How do you grip a protein surface built largely from β-strands, where greasy methionine and isoleucine side chains lie among tyrosines and charged glutamates? A binder has to cover the nonpolar atoms without stranding polar groups that would rather stay in water. That is the problem posed by our target, a peptidase S24/S26A/S26B/S26C domain-containing protein from Lactococcus, and our binder is a nanobody. Every structure and outcome here is a computer's prediction about the interface, and none comes from an experiment.

The target sequence: MMENEKEKTELRHIKISAIINASDEHEPDIKNEQVVGLEPLRGQELENGEYYFIKYQGKKMIRKIYFAENGLMLIRVNPKYPSEYYEFTEDKGKQLVVLAKINIHYKFNK

The starting nanobody: QVQLQESGGGLVQAGGSLRLSCAASGNKSDFILMGWYRQAPGKEREFVAAIVDTGNPAYADSVKGRFTISRDNAKNTVYLQMNSLKPEDTAVYYCASGFPKYWGQGTQVTVSS

The predicted pose of the binder on its target:
């Protein structure tokens, strides 16, 4: 509970629709310390090849996502890091939650 | 209109290796994600491995460490190197592209004990 409210507060201080990418996992597409936009999901379906802010295995992360039959490819573009296949499941404790779409071309004051 | 042609299947003893190939022709936008799925008799088709055109692979847990997917973008061809094969790997293996939108005809892999 408190962590969700802290995260909302931090996003509003940075600008309600942005976060800092503190990782090299997506270099060269997204650089370490790059500010990226968060776009609300308005009922739209996931789009192949787009970046998403997700909660998976108790952690929040950025992944480039592609559909693969009955699951998702969770891509880390930097080849130093392995990518994963997530199989869709009815087990709520193992579900992946998509929080927002990432805009890698985010510009401050846009 | 995409055409996918698999090759390399066959009969092999447990512990052996096979290499599958899938040659693709058609619109390159349909080859962004290419992969392999398999179906054993009486079972649903399952994901095996896929690879993005930028070279990022992912694998089903059941094949990690034993199978390697790769691609040659100049030839529009994806490969599946299957090592340490087990009888449970016996299935028809299908090449797929387009998330998936297109499927090959399949190639039989049979692993005997």

Numbering runs sequentially along each chain, without an antibody scheme. At the start, the binder's CDR1 and CDR2 loops cover target Y66, M73 and I75, while CDR3 reaches target N48, Y66 and E69. The framework joins in: binder F47 rests on target A68, M73 and Y85, binder Y37 hydrogen-bonds to the backbone of target E69, and binder R45 forms a salt bridge with that glutamate.

## Trial 1: position 50

A50->Y, in CDR2, is predicted to weaken binding sharply. The alanine's methyl group sits against target M73, and with tyrosine the nanobody has no reliable placement. A phenol ring probably needs more room than this spot offers.

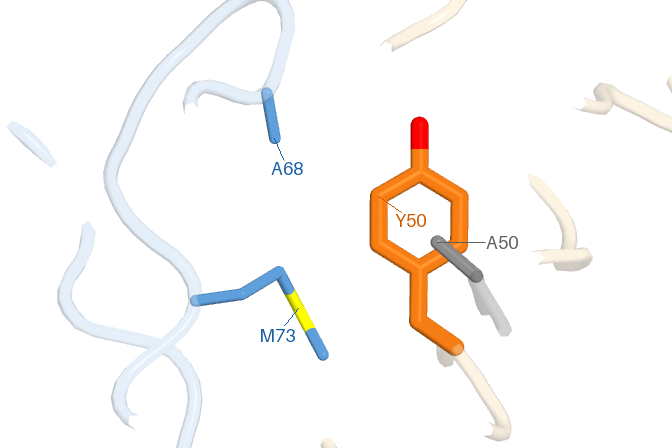
A50->Y beside target A68 and M73, with the old side chain gray, the new one orange and target residues blue. These views use one predicted model apiece and draw its polar contacts as dashes; the text goes by what most predictions agree on, which may be fewer bonds.

## Trial 2: position 56

With N56->R, also in CDR2, computed binding goes far down. The asparagine lies against target I75 and hydrogen-bonds to the backbone of target V77. Arginine leaves the docking uncertain, perhaps because it is too long to make that close bond.

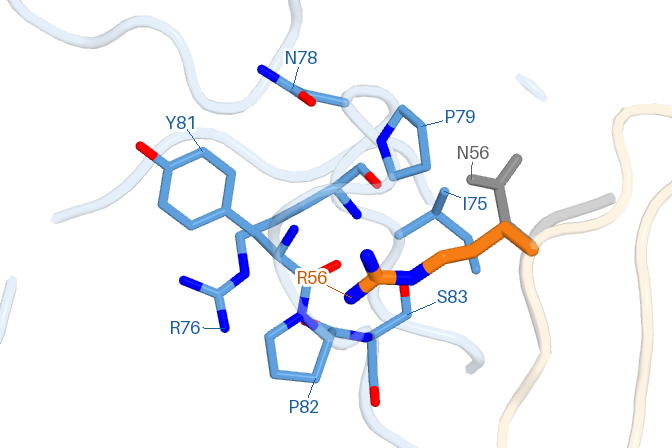
N56->R laid onto the earlier design's pose, near target I75, R76 and S83.

## Trial 3: positions 33 and 50

Together, L33->M in CDR1 and A50->Y are expected to reduce affinity greatly. Both original residues contact target M73, and the variant finds no dependable fit. Since the tyrosine does this alone, we learn little about the methionine.

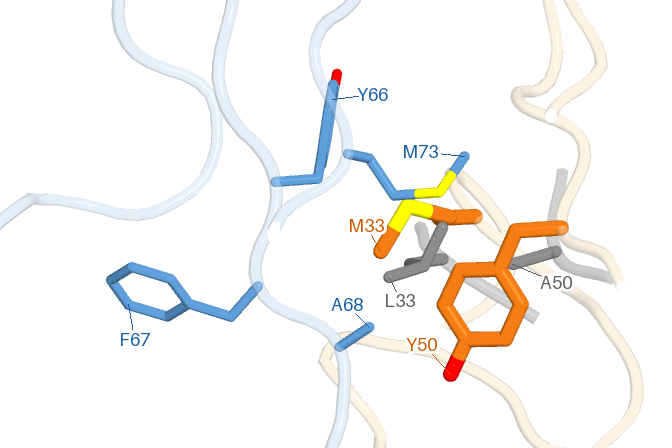
L33->M and A50->Y near target Y66, A68 and M73.

## Trial 4: position 52

The CDR2 replacement V52->P is predicted to bind much worse. Valine spans target Y66 and I75, whereas proline gives no convincing complex. Its ring restricts the backbone and removes an amide hydrogen, which may distort the loop.

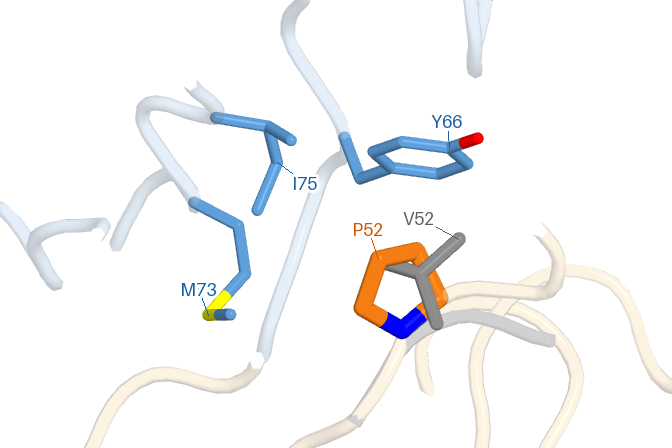
V52->P with target Y66, M73 and I75.

## Trial 5: position 100

P100->G, in CDR3, is predicted to strengthen binding. Proline rests against target E69, which glycine only grazes, so contact at this position doesn't explain the gain. A freer backbone may let the loop settle more comfortably. This becomes the best design so far.

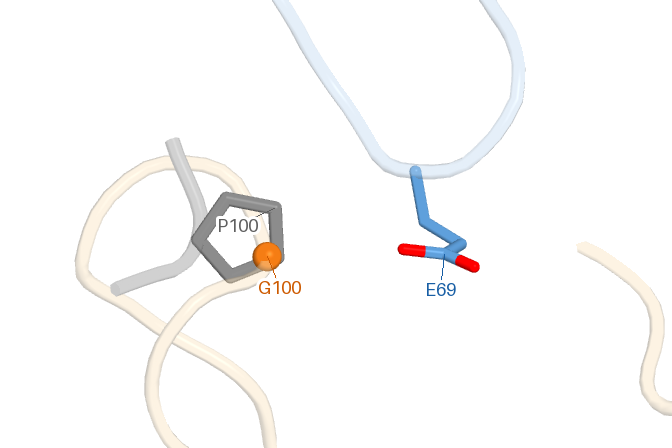
P100->G next to target E69.

## Trial 6: position 32

I32->L, in CDR1, is expected to reduce affinity. Isoleucine sits firmly on target Y66, but leucine hardly reaches it, and binder F47 also loses target M73. The two isomers differ in where they branch, so shape seems to matter here.

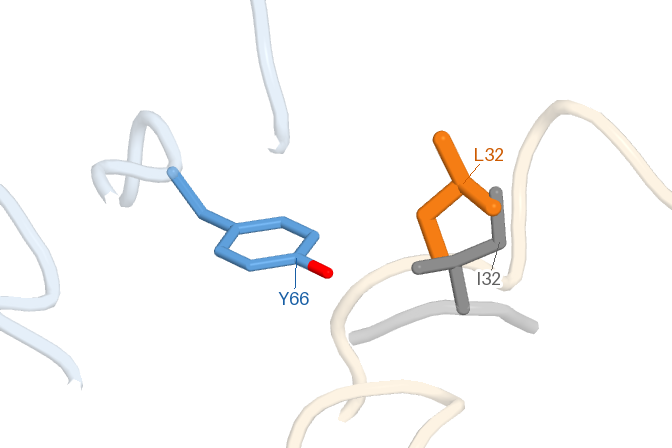
I32->L beside target Y66.

## Trial 7: position 99

For F99->L, in CDR3, computed binding drops steeply. Phenylalanine lies against target N48 and Y66, and leucine gives up both for target F67. A flat aromatic face probably suits that amide and tyrosine better than a branched aliphatic tip does.

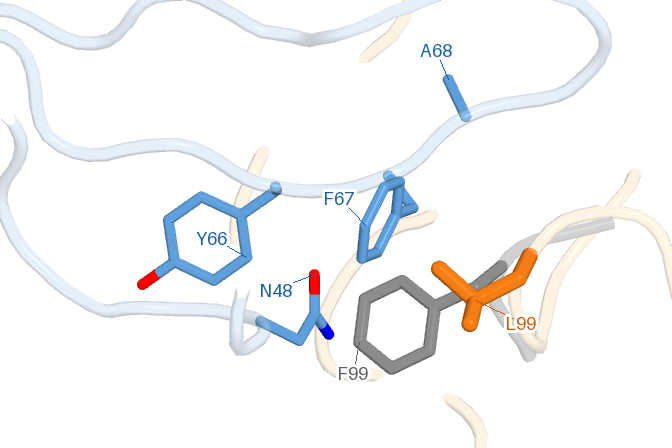
F99->L among target N48, Y66, F67 and A68.

## Trial 8: positions 58 and 100

Combining A58->R in CDR2 with G100->Y is predicted to diminish binding severely. The alanine nestles against target M73, S83 and E84, the glycine skims target E69, and the variant has no trustworthy orientation. Arginine may crowd a close contact, but we cannot separate its effect from the tyrosine's.

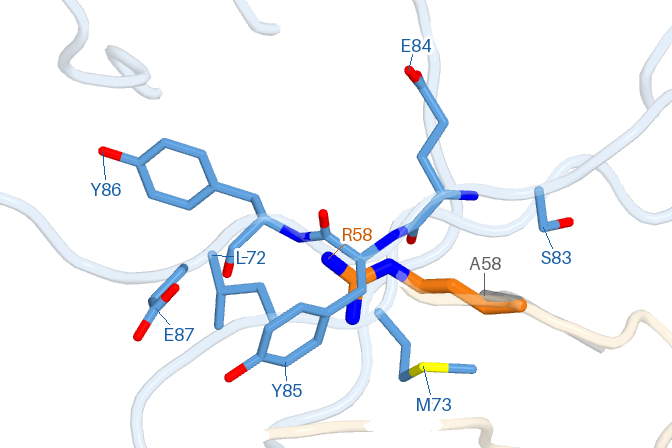
A58->R laid onto the earlier design's pose, near target M73, S83, E84 and Y85.

## Trial 9: positions 33 and 100

The pair L33->F and G100->S is predicted to bind far worse. In the best design so far, the leucine meets target A68 and M73, while the glycine offers little contact. The variant cannot be placed with confidence. The ring may fit the leucine's space poorly, though the serine could contribute.

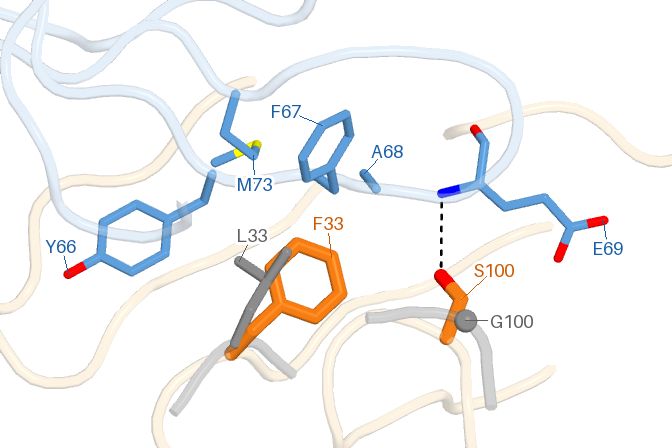
L33->F and G100->S near target A68, E69 and M73.

## Trial 10: positions 33 and 57

L33->T, together with P57->L in CDR2, is expected to reduce affinity drastically. The proline only brushes target S83, while the leucine it accompanies covers target A68 and M73. No clear binding mode remains. Threonine offers less nonpolar surface, but either replacement could be responsible.

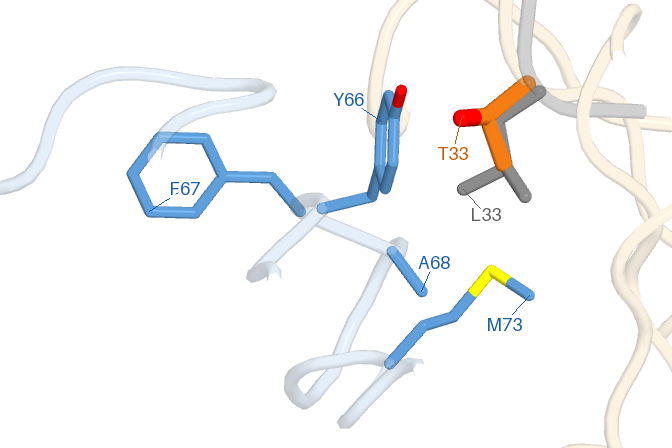
L33->T with target Y66, F67, A68 and M73.

## Trial 11: position 56

N56->Y sends computed binding far down. At this stage the asparagine touches target I75 and hydrogen-bonds to the backbones of target R76 and V77. Tyrosine, like arginine, leaves the complex ill defined, suggesting that this target loop favors a compact polar partner.

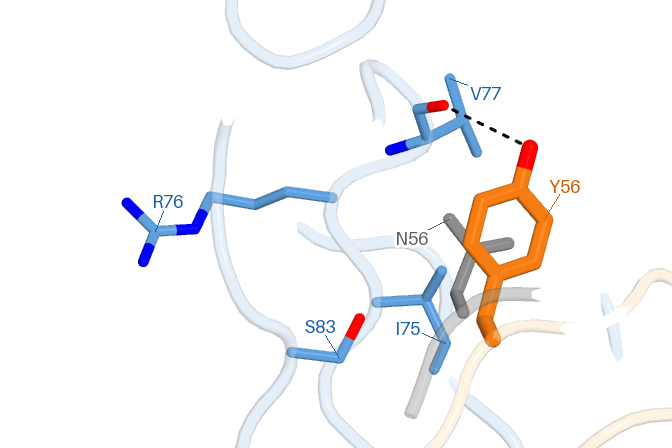
N56->Y near target I75, R76, V77 and S83.

## Trial 12: positions 57 and 99

P57->Y with F99->M is predicted to weaken binding greatly. The tyrosine adds only a glancing contact with target M73 to that with S83. Methionine abandons target N48 and Y66 for F67, and binder F47 loses target M73. The echo of trial 7 points toward the missing phenylalanine, without isolating it.

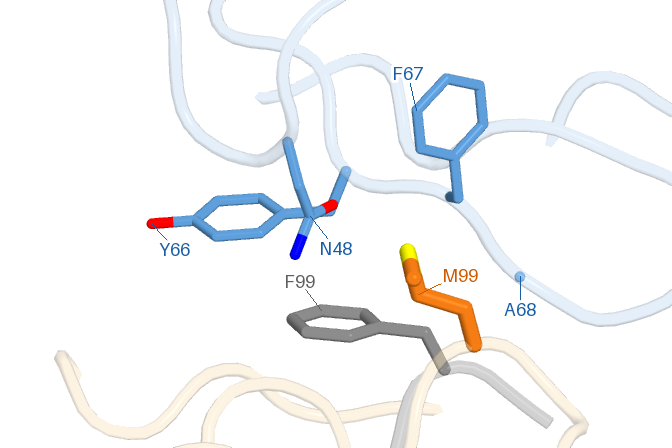
F99->M among target N48, Y66, F67 and A68.

## Trial 13: positions 33 and 57

With L33->I and P57->K, the nanobody is predicted to bind much worse. The leucine's contacts with target A68 and M73, and the proline's light touch on target S83, give way to an uncertain pose. Altered branching or the new charge could be the cause.

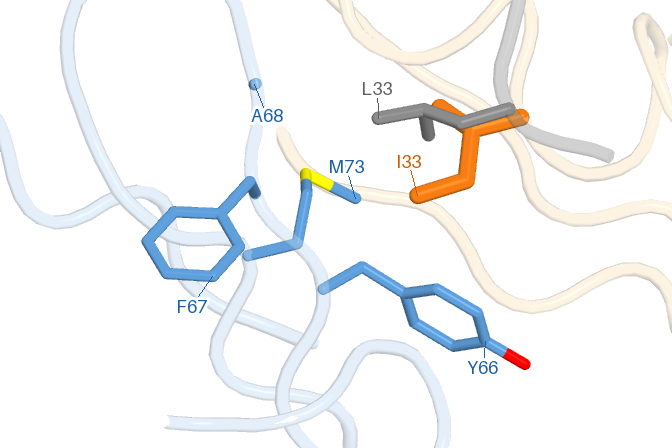
L33->I with target Y66, F67, A68 and M73.

## Trial 14: positions 57 and 100

P57->A and G100->F together are predicted to boost binding. Alanine stays peripheral, just brushing target M73 and S83. Where glycine skimmed target E69, phenylalanine now lies against target A68 and Y85, plausibly burying more nonpolar surface, although the two replacements share the credit.

The neighbors rearrange too. Binder Y37 leaves target E69 to hydrogen-bond with target N70, binder A58 gains target Y85, and target A68 exchanges binder L33 for binder F99. We carry both replacements forward in the new best design so far.

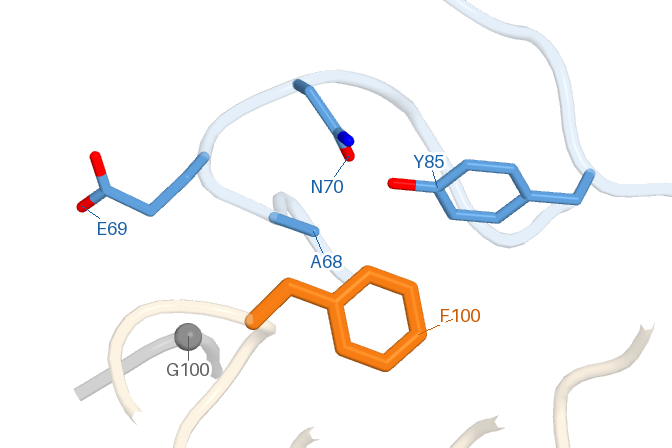
G100->F with target A68, E69, N70 and Y85.

## Trial 15: positions 32 and 100

Computed binding goes down with I32->V and F100->N. Valine keeps the contact with target Y66, and binder F99 gains target F67. Asparagine still touches target A68 but swaps the ring's packing on target Y85 for hydrogen bonds to target N70 and Y85. Such bonds may not repay the cost of shedding water, though the smaller valine could also matter.

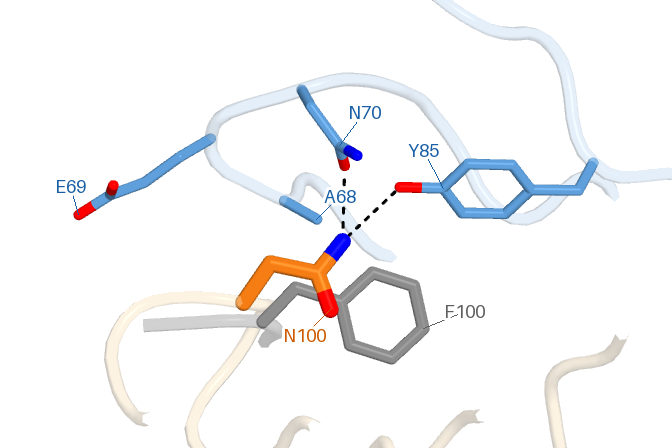
F100->N with target A68, E69, N70 and Y85.

## Trial 16: positions 57 and 99

A57->L plus F99->I is expected to reduce affinity sharply. The alanine has only faint contacts, but the phenylalanine now meets target N48, Y66 and A68 and makes a backbone-to-backbone hydrogen bond with target E69. The variant has no settled placement. Losing the ring is again a likely cause, with the leucine's part unresolved.

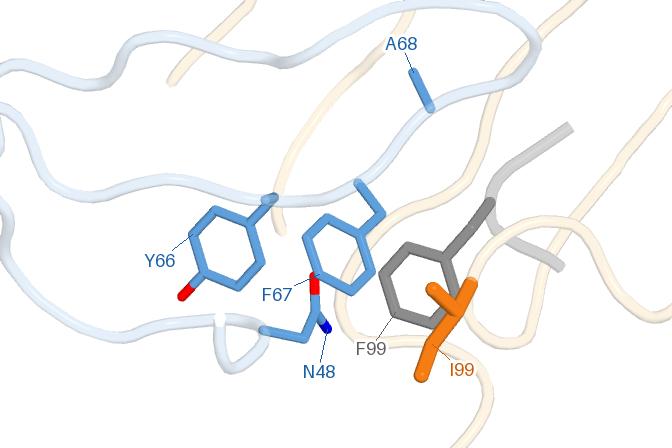
F99->I among target N48, Y66, F67 and A68.

## Trial 17: position 33

On its own, L33->S is predicted to diminish binding greatly. Leucine presses on target M73, while serine scarcely reaches M73 or F67. Binder V52 loses target I75, binder A58 loses target M73, and binder Y37 leaves target N70. Binder Y37 and R45 return to target E69, but their polar bonds apparently cannot make up for the looser hydrophobic center.

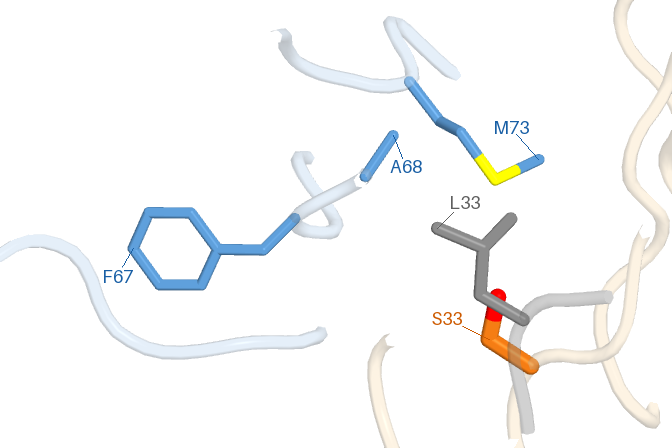
L33->S near target F67, A68 and M73.

## Trial 18: position 101

K101->R, in CDR3, is predicted to leave binding about the same. Arginine makes fuller contact with target E69 than lysine does, but the charge is unchanged and no salt bridge appears. We keep the lysine.

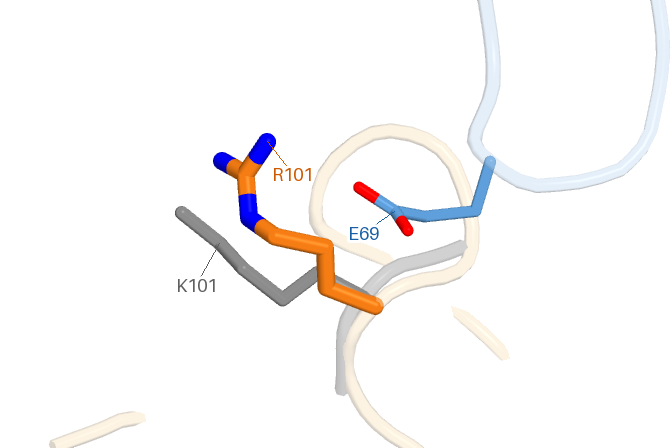
K101->R next to target E69.

## Trial 19: position 53

D53->Q, in CDR2, is predicted to weaken binding substantially. Aspartate only grazes target Y66, and glutamine has no lasting target contact. Farther away, binder F99 loses target A68 and its backbone bond to target E69, binder Y37 moves from target N70 to E69, and binder F100 picks up E69. The local contact explains little, so the aspartate may help shape its loop.

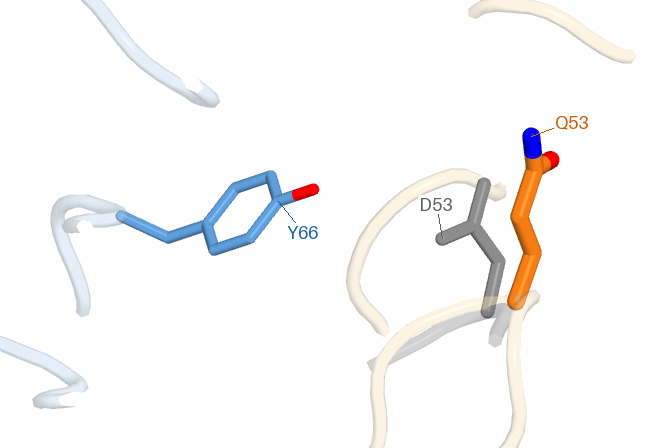
D53->Q beside target Y66.

## The design and its target

The best design overall comes from trial 14. It differs from the start by P57->A and P100->F, the latter reached by way of glycine. It is predicted to bind far better than the start, with a confidently modelled interface.

Its sequence: QVQLQESGGGLVQAGGSLRLSCAASGNKSDFILMGWYRQAPGKEREFVAAIVDTGNAAYADSVKGRFTISRDNAKNTVYLQMNSLKPEDTAVYYCASGFFKYWGQGTQVTVSS

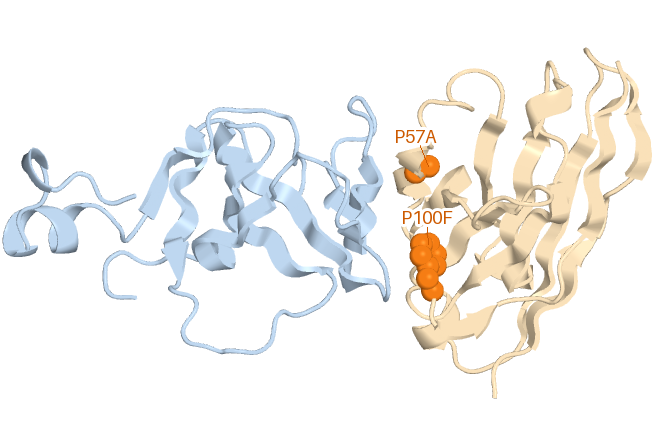
The whole final complex, with the target pale blue, the binder pale orange and the side chains from P57->A and P100->F as orange spheres.

So what does this target want? The predictions favor close nonpolar cover over target Y66, M73 and I75, supplied by binder I32, L33 and V52, with small alanines at binder positions 50 and 58. They favor aromatic rings in CDR3: F99 against target N48, Y66 and A68, and F100 against target A68 and Y85. Alanine at binder position 57 accompanies F100, although neither is tested as a lone replacement.

Around this center, the favored design keeps binder F47 on target Y85 and E87, binder D53 in CDR2, and hydrogen bonds from binder N56 to the backbone of target V77 and from binder Y37 to target N70.

The predictions argue against bulk at binder positions 50 and 56, proline at 52, leucine at 32, a small polar residue at 33 and aliphatic side chains at 99. Extra contact with target E69 brings no evident reward. What they favor most is a snug hydrophobic fit, with a few well-placed hydrogen bonds around it.